# Design review: a minibinder against a GNAT family acetyltransferase

The target was a GNAT family acetyltransferase.

Target sequence: MRIREATADDAQTVKDELLVPGFRETAAVAPEYSELDEEGVADAGIDRWLGDDDRVLFVAEADDSLAGYVSGGRHDSPTIYARGPYANVDGLYVKPALRRDGLADRLLDRFEAWAAEWGCEHVGVSAHVENGAALALYDDRYERTYVSYRGRLGDE

Starting binder sequence: RESILDVLYEEGFVPQNPSQEALAEDIVKALLPEGLDVEKAKAEFKKAAADYAFANPGHADFLDQLASFLFSEGSEERYREIIRRLQR

Structure prediction before any mutation:
């Protein structure tokens, strides 16, 4: 099992085997605000993480198979804050059959190393409050900082 | 050159946390190549929003808020002003 940057040749495989299943798994946990748009599913891809030095997508590869991915980017803080540059995880997914080997942690370690090379002082990620698996992983690695709230206002 | 987030703040769009900051920055960065062409920018926004919402579906409503800020009826000059400042 090795972790490497994705290339354009990976795009369809990452979409079909990692992005779509990951989206569906997350949406199933938090359906109220994660309704699928079939046109959006058809349009989605990874090209944005491939063509920008400030973004990256790493895949975990075993032989000819992809086991998981992490994507994210580097950001400067707004100048009204004293905090320095930071990285943010955009997506993370490991195939269910391969979750027993700490692969998500290894993907995050690789992403953090990438962010550190750029001089990032912090790394952040968000997950839906009902996504217990993601919250367990992130609570073990990071501290909770912000909470977002939403309420429905009658018929919209 | 002005940062994307500082320009958004000055124009009245203030993300509530670093995750929203990151997403707003990434989306606006994706629009820069379309320049002042609002219709191309709207099309690119839709594509970029799909990519990021697909990666993390919990961001969809924030993406809708950003779209409303940039492209709602009467907002087209705001979009152009933001782009002009970022491309100076």
């Amino acid at each position: 099992m090795r972790i490497r940057e994705a290339t354009a040749d990976d795009a369809q495989t990452v979409k079909d085997e990692l992005l779509v299943p990951g989206f569906r798994e997350t949406a199933a946990v938090a359906p109220e605000y994660s309704e699928l748009d079939e046109e959006g599913v058809a349009d989605a891809g990874i090209d944005r993480w491939l063509g920008d030095d400030d973004r990256v997508l790493f895949v975990a590869e075993a032989d000819d198979s992809l086991a998981g991915y992490v994507s994210g980017g580097r950001h400067d803080s707004p100048t009204i804050y004293a905090r320095g540059p930071y990285a943010n995880v955009d997506g993370l997914y490991v195939k269910p059959a391969l979750r027993r080997d700490g692969l998500a942690d290894r993907l995050l370690d690789r992403f953090e190393a990438w962010a550190a090379e750029w001089g990032c002082e912090h790394v952040g990620v968000s997950a839906h409050v009902e996504n217990g698996a993601a919250l367990a992983l992130y609570d073990d690695r990071y501290e909770r900082t912000y909470v977002s709230y939403r309420g429905r206002l009658g018929d919209e | 050159r002005e940062s994307i987030l500082d320009v958004l703040y000055e124009e009245g769009f203030v993300p509530q946390n670093p995750s929203q900051e990151a997403l707003a920055e990434d989306i606006v960065k994706a629009l820069l190549p379309e320049g002042l062409d609002v219709e191309k920018a709207k099309a690119e926004f839709k594509k970029a929003a799909a990519d990021y919402a697909f990666a993390n579906p919990g961001h969809a409503d924030f993406l809708d808020q950003l779209a409303s800020f940039l492209f709602s009826e009467g907002s087209e000059e705001r979009y152009r002003e933001i782009i002009r400042r970022l491309q100076r």

All structures and binding effects described here were predicted by computation, and none was measured in an experiment.

## Binder helices 1 and 2 and the target's P78 loop

Round 1 tried E21→L, which was predicted to weaken binding. In binder helix 2, E21 had formed a salt bridge with target R83, hydrogen-bonded to target Y86 and rested against target P78. Leucine cannot make those polar contacts, a likely reason for the loss, although the variant could not be placed reliably on the target.

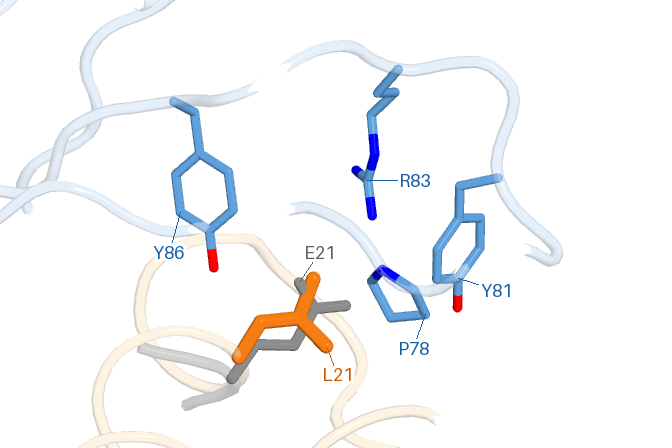
E21→L beside target P78, R83 and Y86, with the old side chain in gray, the new one in orange and target residues in blue. Dashes in these pictures mark polar contacts in a single prediction; the text follows the consensus of the predictions, so the two can differ.

In round 2, A22→I came out far behind the starting design in the prediction. Binder A22, also in helix 2, had sat against target H75 and N88. No dependable binding geometry emerged, and the branched isoleucine may have been too bulky to fit against these strand residues.

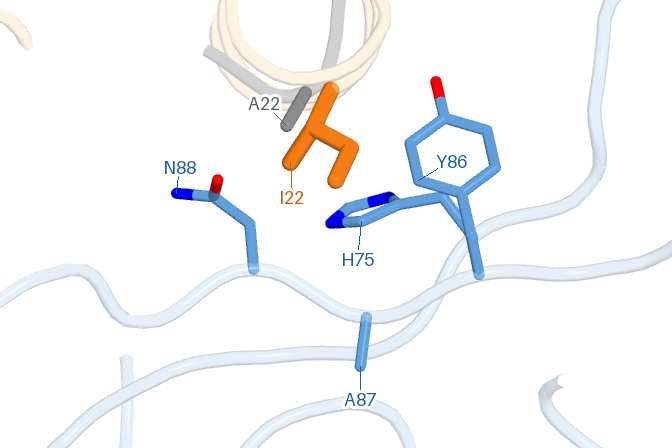
A22→I near target H75, Y86 and N88.

Round 3, D6→Q/Y9→S in helix 1, was predicted to be very harmful. Binder D6 had hydrogen-bonded to the backbone and side chain of target T79, while binder Y9 lay against target P78 and I80. A longer, neutral glutamine and the removal of an aromatic ring could each have loosened the hold on this loop, but the new arrangement was uncertain and their effects could not be separated.

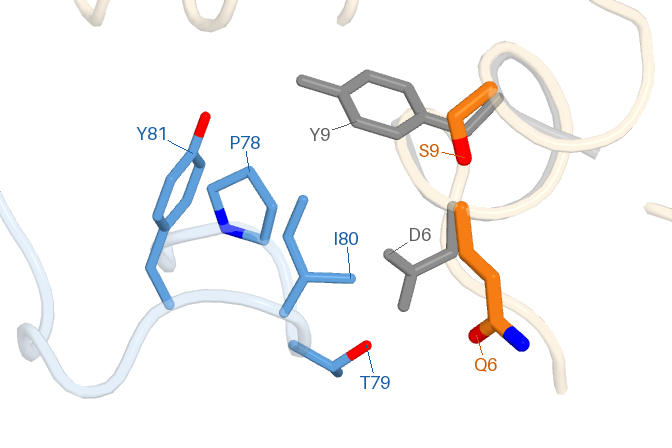
D6→Q/Y9→S along target P78, T79, I80 and Y81.

E21→F, in round 4, was predicted to destabilize the complex. The model left the binder's placement unresolved. Like leucine, phenylalanine offered nonpolar surface without a charge or hydrogen-bond acceptor, suggesting that packing alone could not replace glutamate's bonds to target R83 and Y86.

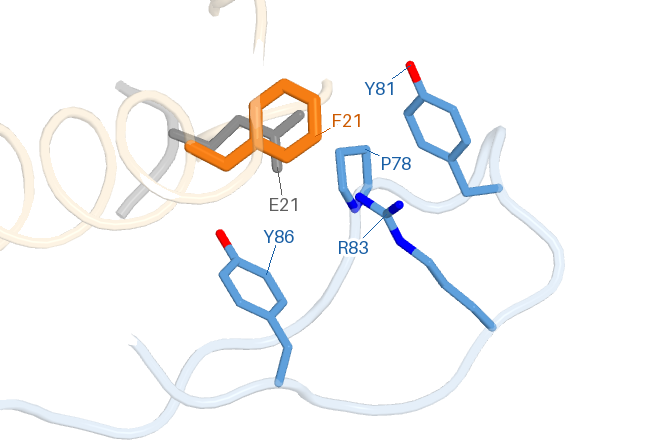
E21→F beside target P78, R83 and Y86.

Round 5 combined E21→Q/A22→S and was predicted to weaken binding greatly. Glutamine removed the charge facing target R83, and serine added a hydroxyl where alanine had met target H75 and N88. Either could have contributed, and there was no trustworthy structure to inspect. The starting sequence remained the working design.

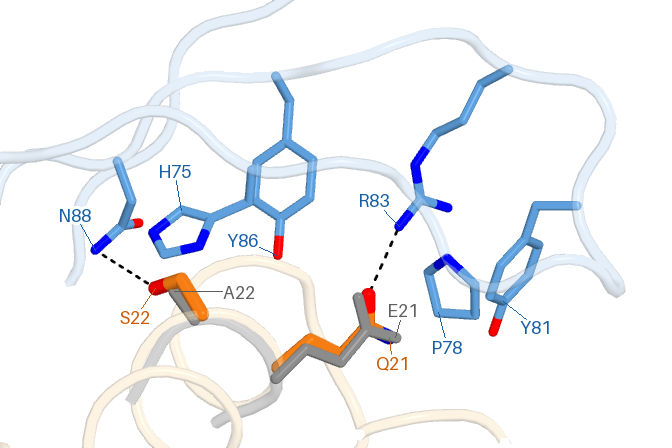
E21→Q/A22→S among target H75, R83, Y86 and N88.

## Binder helix 4 and the start of helix 2

In round 6, H59→Y was predicted to strengthen binding and entered the working design. Binder H59, in helix 4, had only grazed target S126. The tyrosine hydrogen-bonded to target N88 and D90 and lay against D90, so its longer reach probably let an underused position engage this polar strand.

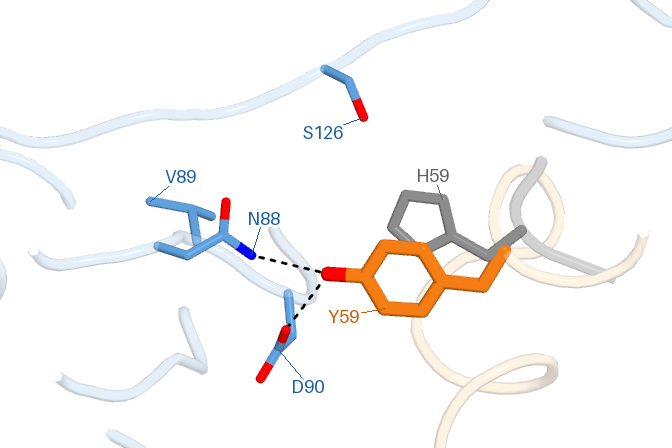
H59→Y with target N88, D90 and S126.

Round 7, P18→W/P57→K, came out behind the new working design in the prediction. Binder W18 kept the backbone hydrogen bond to target Y86 but exchanged packing on target Y146 for R83 and H122. Binder K57 still met target F23 and T26, leaving Y33 for A27, A30 and S34, and binder Y9 gained target Y81. Losing the rigidity of either proline may have outweighed the added contact.

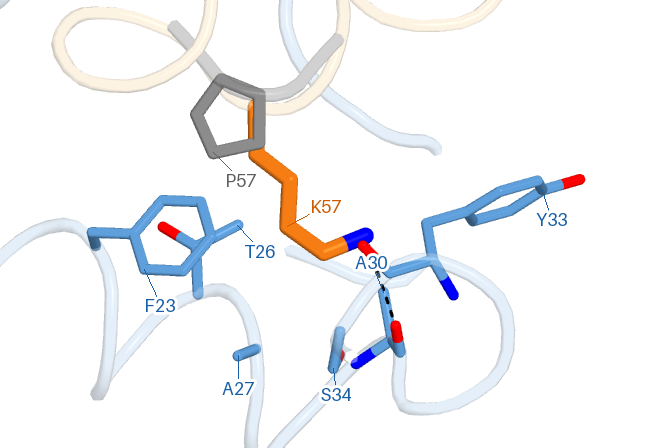
P57→K near target F23, T26, A27, A30, Y33 and S34.

## Around target R48 and along the flanks

Round 8 introduced A48→Q, which was predicted to destabilize the complex severely. Binder A48, in helix 3, had nestled against target R48. The variant had no reliable bound arrangement, perhaps because this spot left little room beyond a methyl group.

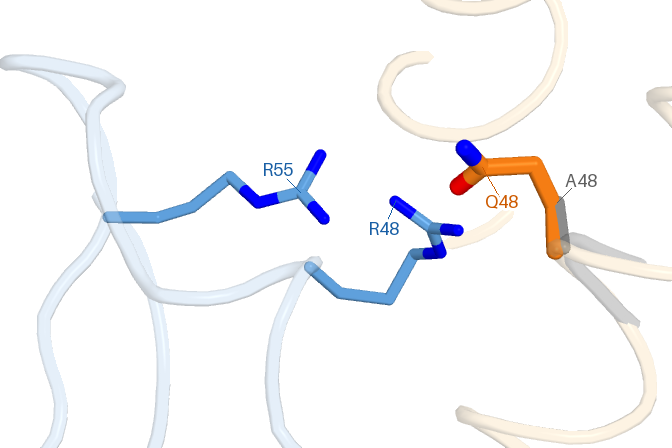
A48→Q beside target R48 and R55.

With P57→W in round 9, the binder was predicted to bind more weakly. Proline had touched target F23, T26 and Y33; tryptophan kept T26 but traded the aromatic partners for A27 and S34. Binder A55 also lost contact with target W49. Lysine had likewise left Y33, so the compact proline seemed the better fit.

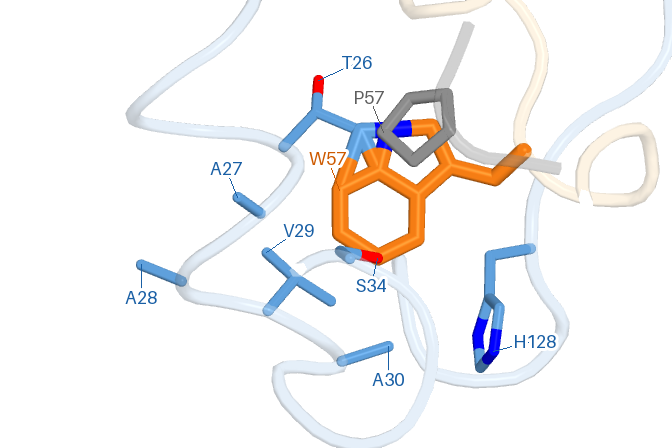
P57→W near target T26, A27 and S34, with the old binder laid onto the new pose.

D51→P, in round 10, was predicted to be highly harmful. Binder D51 had formed a salt bridge with target R48 and a hydrogen bond to the backbone of target G45. Proline's side chain can do neither and may also have distorted helix 3, though the modelled complex was too uncertain to show this.

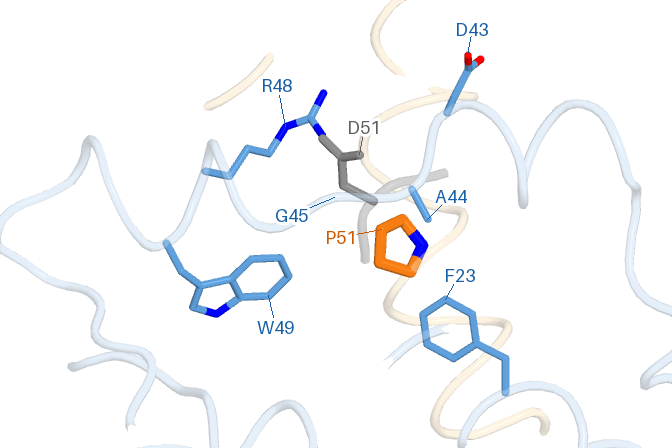
D51→P with target G45, R48 and W49.

In round 11, A48→L came out far behind in the prediction. Where alanine had fitted against target R48, leucine gave no convincing placement. With both a polar and a nonpolar replacement faring badly, size was the likeliest shared problem.

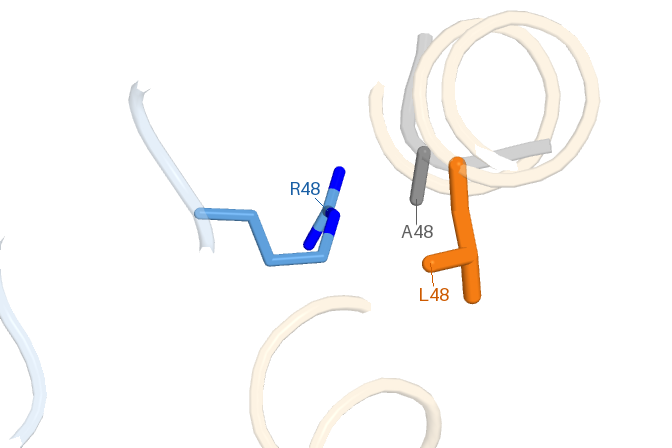
A48→L beside target R48.

Round 12 tried D6→T/K29→T, which was predicted to weaken binding. Binder T6 preserved the hydrogen bonds to target T79, but T29 in helix 2 lost lysine's salt bridge to target D54 and found no lasting partner. Binder Y9 and A50 also slipped off target P78 and G40, respectively. The missing salt bridge was a plausible cause, but neither change was tested alone.

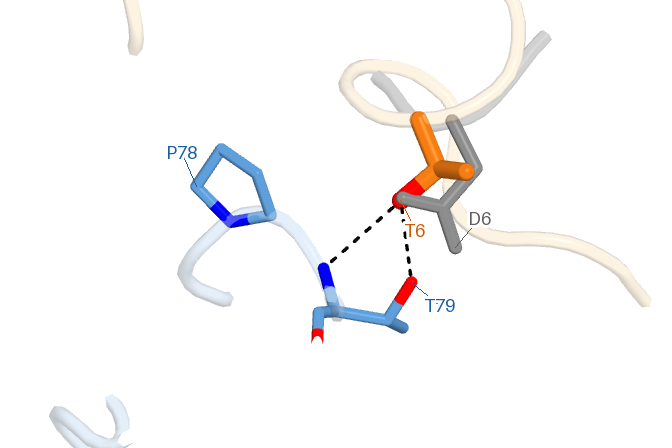
D6→T beside target P78 and T79.

K47→Y, in round 13, was predicted to be harmful. Binder K47 in helix 3 had only brushed target R48, whereas tyrosine settled against target D43. Binder S19 and N56 gained hydrogen bonds to target S126, but binder Y9, F54 and A55 lost their respective packing on target P78, A44 and W49. The ring may have shifted the binder at the expense of better contacts.

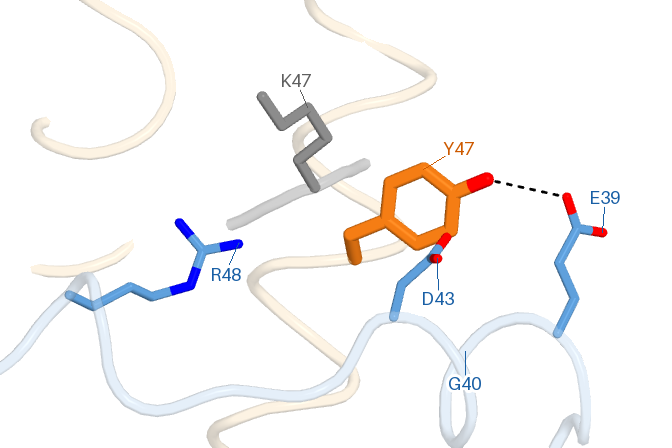
K47→Y near target E39, G40, D43 and R48.

In round 14, Y52→H was predicted to destabilize the complex. Binder Y52 in helix 3 had spanned target R48, W49 and D90, of which histidine retained only W49. Binder Y59 also lost its hold on target D90. Despite new hydrogen bonds from binder S19 and D26, the smaller ring appeared to support this region less well.

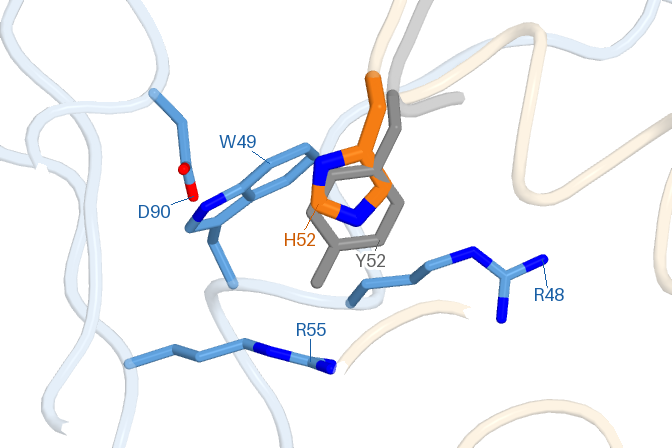
Y52→H among target R48, W49, R55 and D90.

Round 15, A30→D, came out ahead in the prediction and was carried forward. Binder A30 in helix 2 had scarcely reached target R48, while aspartate formed salt bridges with target R48 and R55. Binder D26 gave up its own bridge to R55, and binder A53 gained contact with target L36. A carboxylate within reach of both arginines probably made the exchange worthwhile.

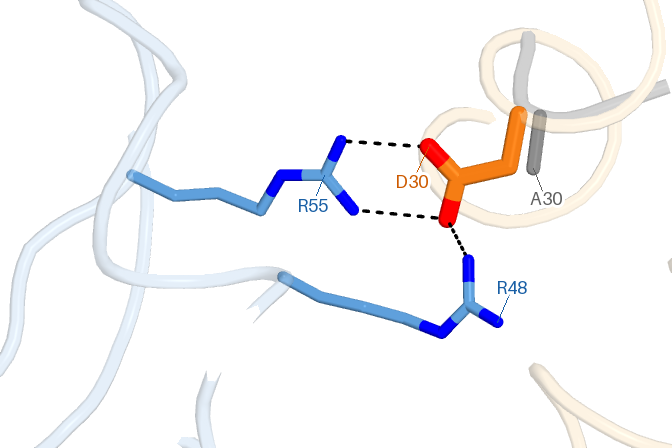
A30→D with target R48 and R55.

## The end of binder helix 3 and the N-terminal loop

With S3→K/F54→L in round 16, the binder was predicted to bind more tightly, and both changes joined the working design. Binder S3 had lacked a stable partner; lysine lay against target D76 and hydrogen-bonded to the backbone of target S77. Binder L54 kept phenylalanine's hydrophobic partners, target L19, V20, F23, V41 and A44, and added K15. Binder Y52 and A53 lost their respective packing on target R48 and L36. The gain could have come from the new loop contact, the leucine's fit, or both.

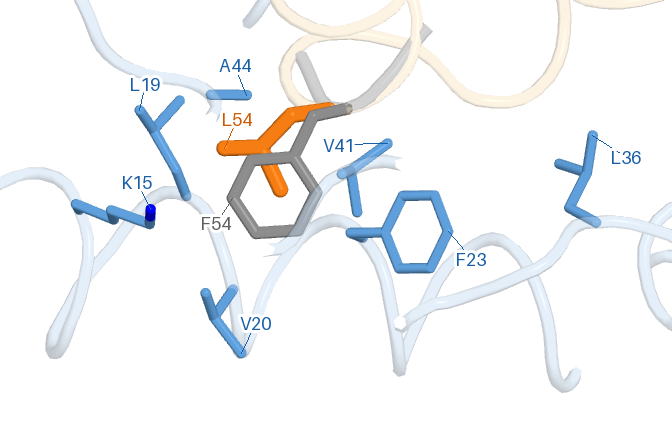
F54→L among target K15, L19, V20, F23, V41 and A44.

Round 17, A55→D/Y59→N, was predicted to weaken binding sharply and was not kept. Binder A55 had rested on target W49; aspartate instead hydrogen-bonded to target Y69 and pressed against target D90. Binder N59 lost tyrosine's bonds to target N88 and D90, and binder S19 and D51 lost their respective hydrogen bonds to target N88 and G45. Crowding like charges and shortening residue 59 were both plausible causes, and the return of binder D26's salt bridge to target R55 did not compensate.

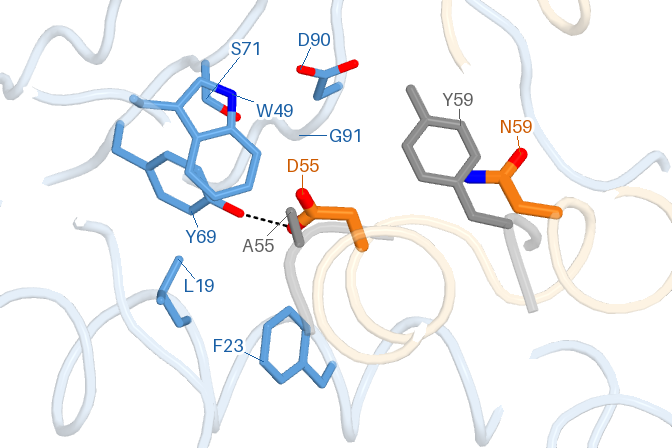
A55→D/Y59→N near target W49, Y69 and D90.

## The whole interface

The best design carried S3→K/A30→D/F54→L/H59→Y and came out far ahead of the start in the prediction, with a confidently modelled interface.

Final binder sequence: REKILDVLYEEGFVPQNPSQEALAEDIVKDLLPEGLDVEKAKAEFKKAAADYALANPGYADFLDQLASFLFSEGSEERYREIIRRLQR

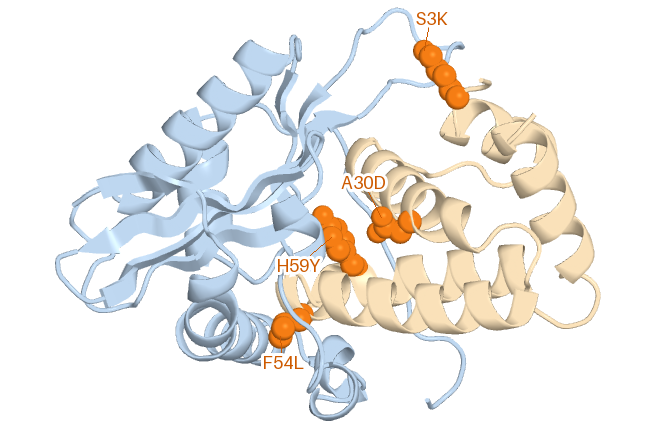
The final complex, with the target in pale blue, the binder in pale orange and side chains that differ from the start as orange spheres.

Along target H75 to D90, the predictions favored a binder with glutamate at 21 facing target R83 and Y86, a small alanine at 22, and tyrosine at 59 reaching target N88 and D90. Around target R48, W49 and R55, they favored aspartates at binder positions 30 and 51, alanine at 48 and tyrosine at 52. Proline was preferred at binder position 57, beside target F23 and Y33.

Support was less direct for binder K3, D6, Y9, P18, K29 and A55, and for L54 on the target's hydrophobic patch, since these positions changed only in pairs. The predictions argued against extra bulk at binder positions 22, 48 and 57, an uncharged residue at 21, tyrosine at 47, proline at 51 and a smaller ring at 52. Overall, they favored keeping the close-fitting residues while giving lightly engaged positions side chains able to reach a specific polar partner.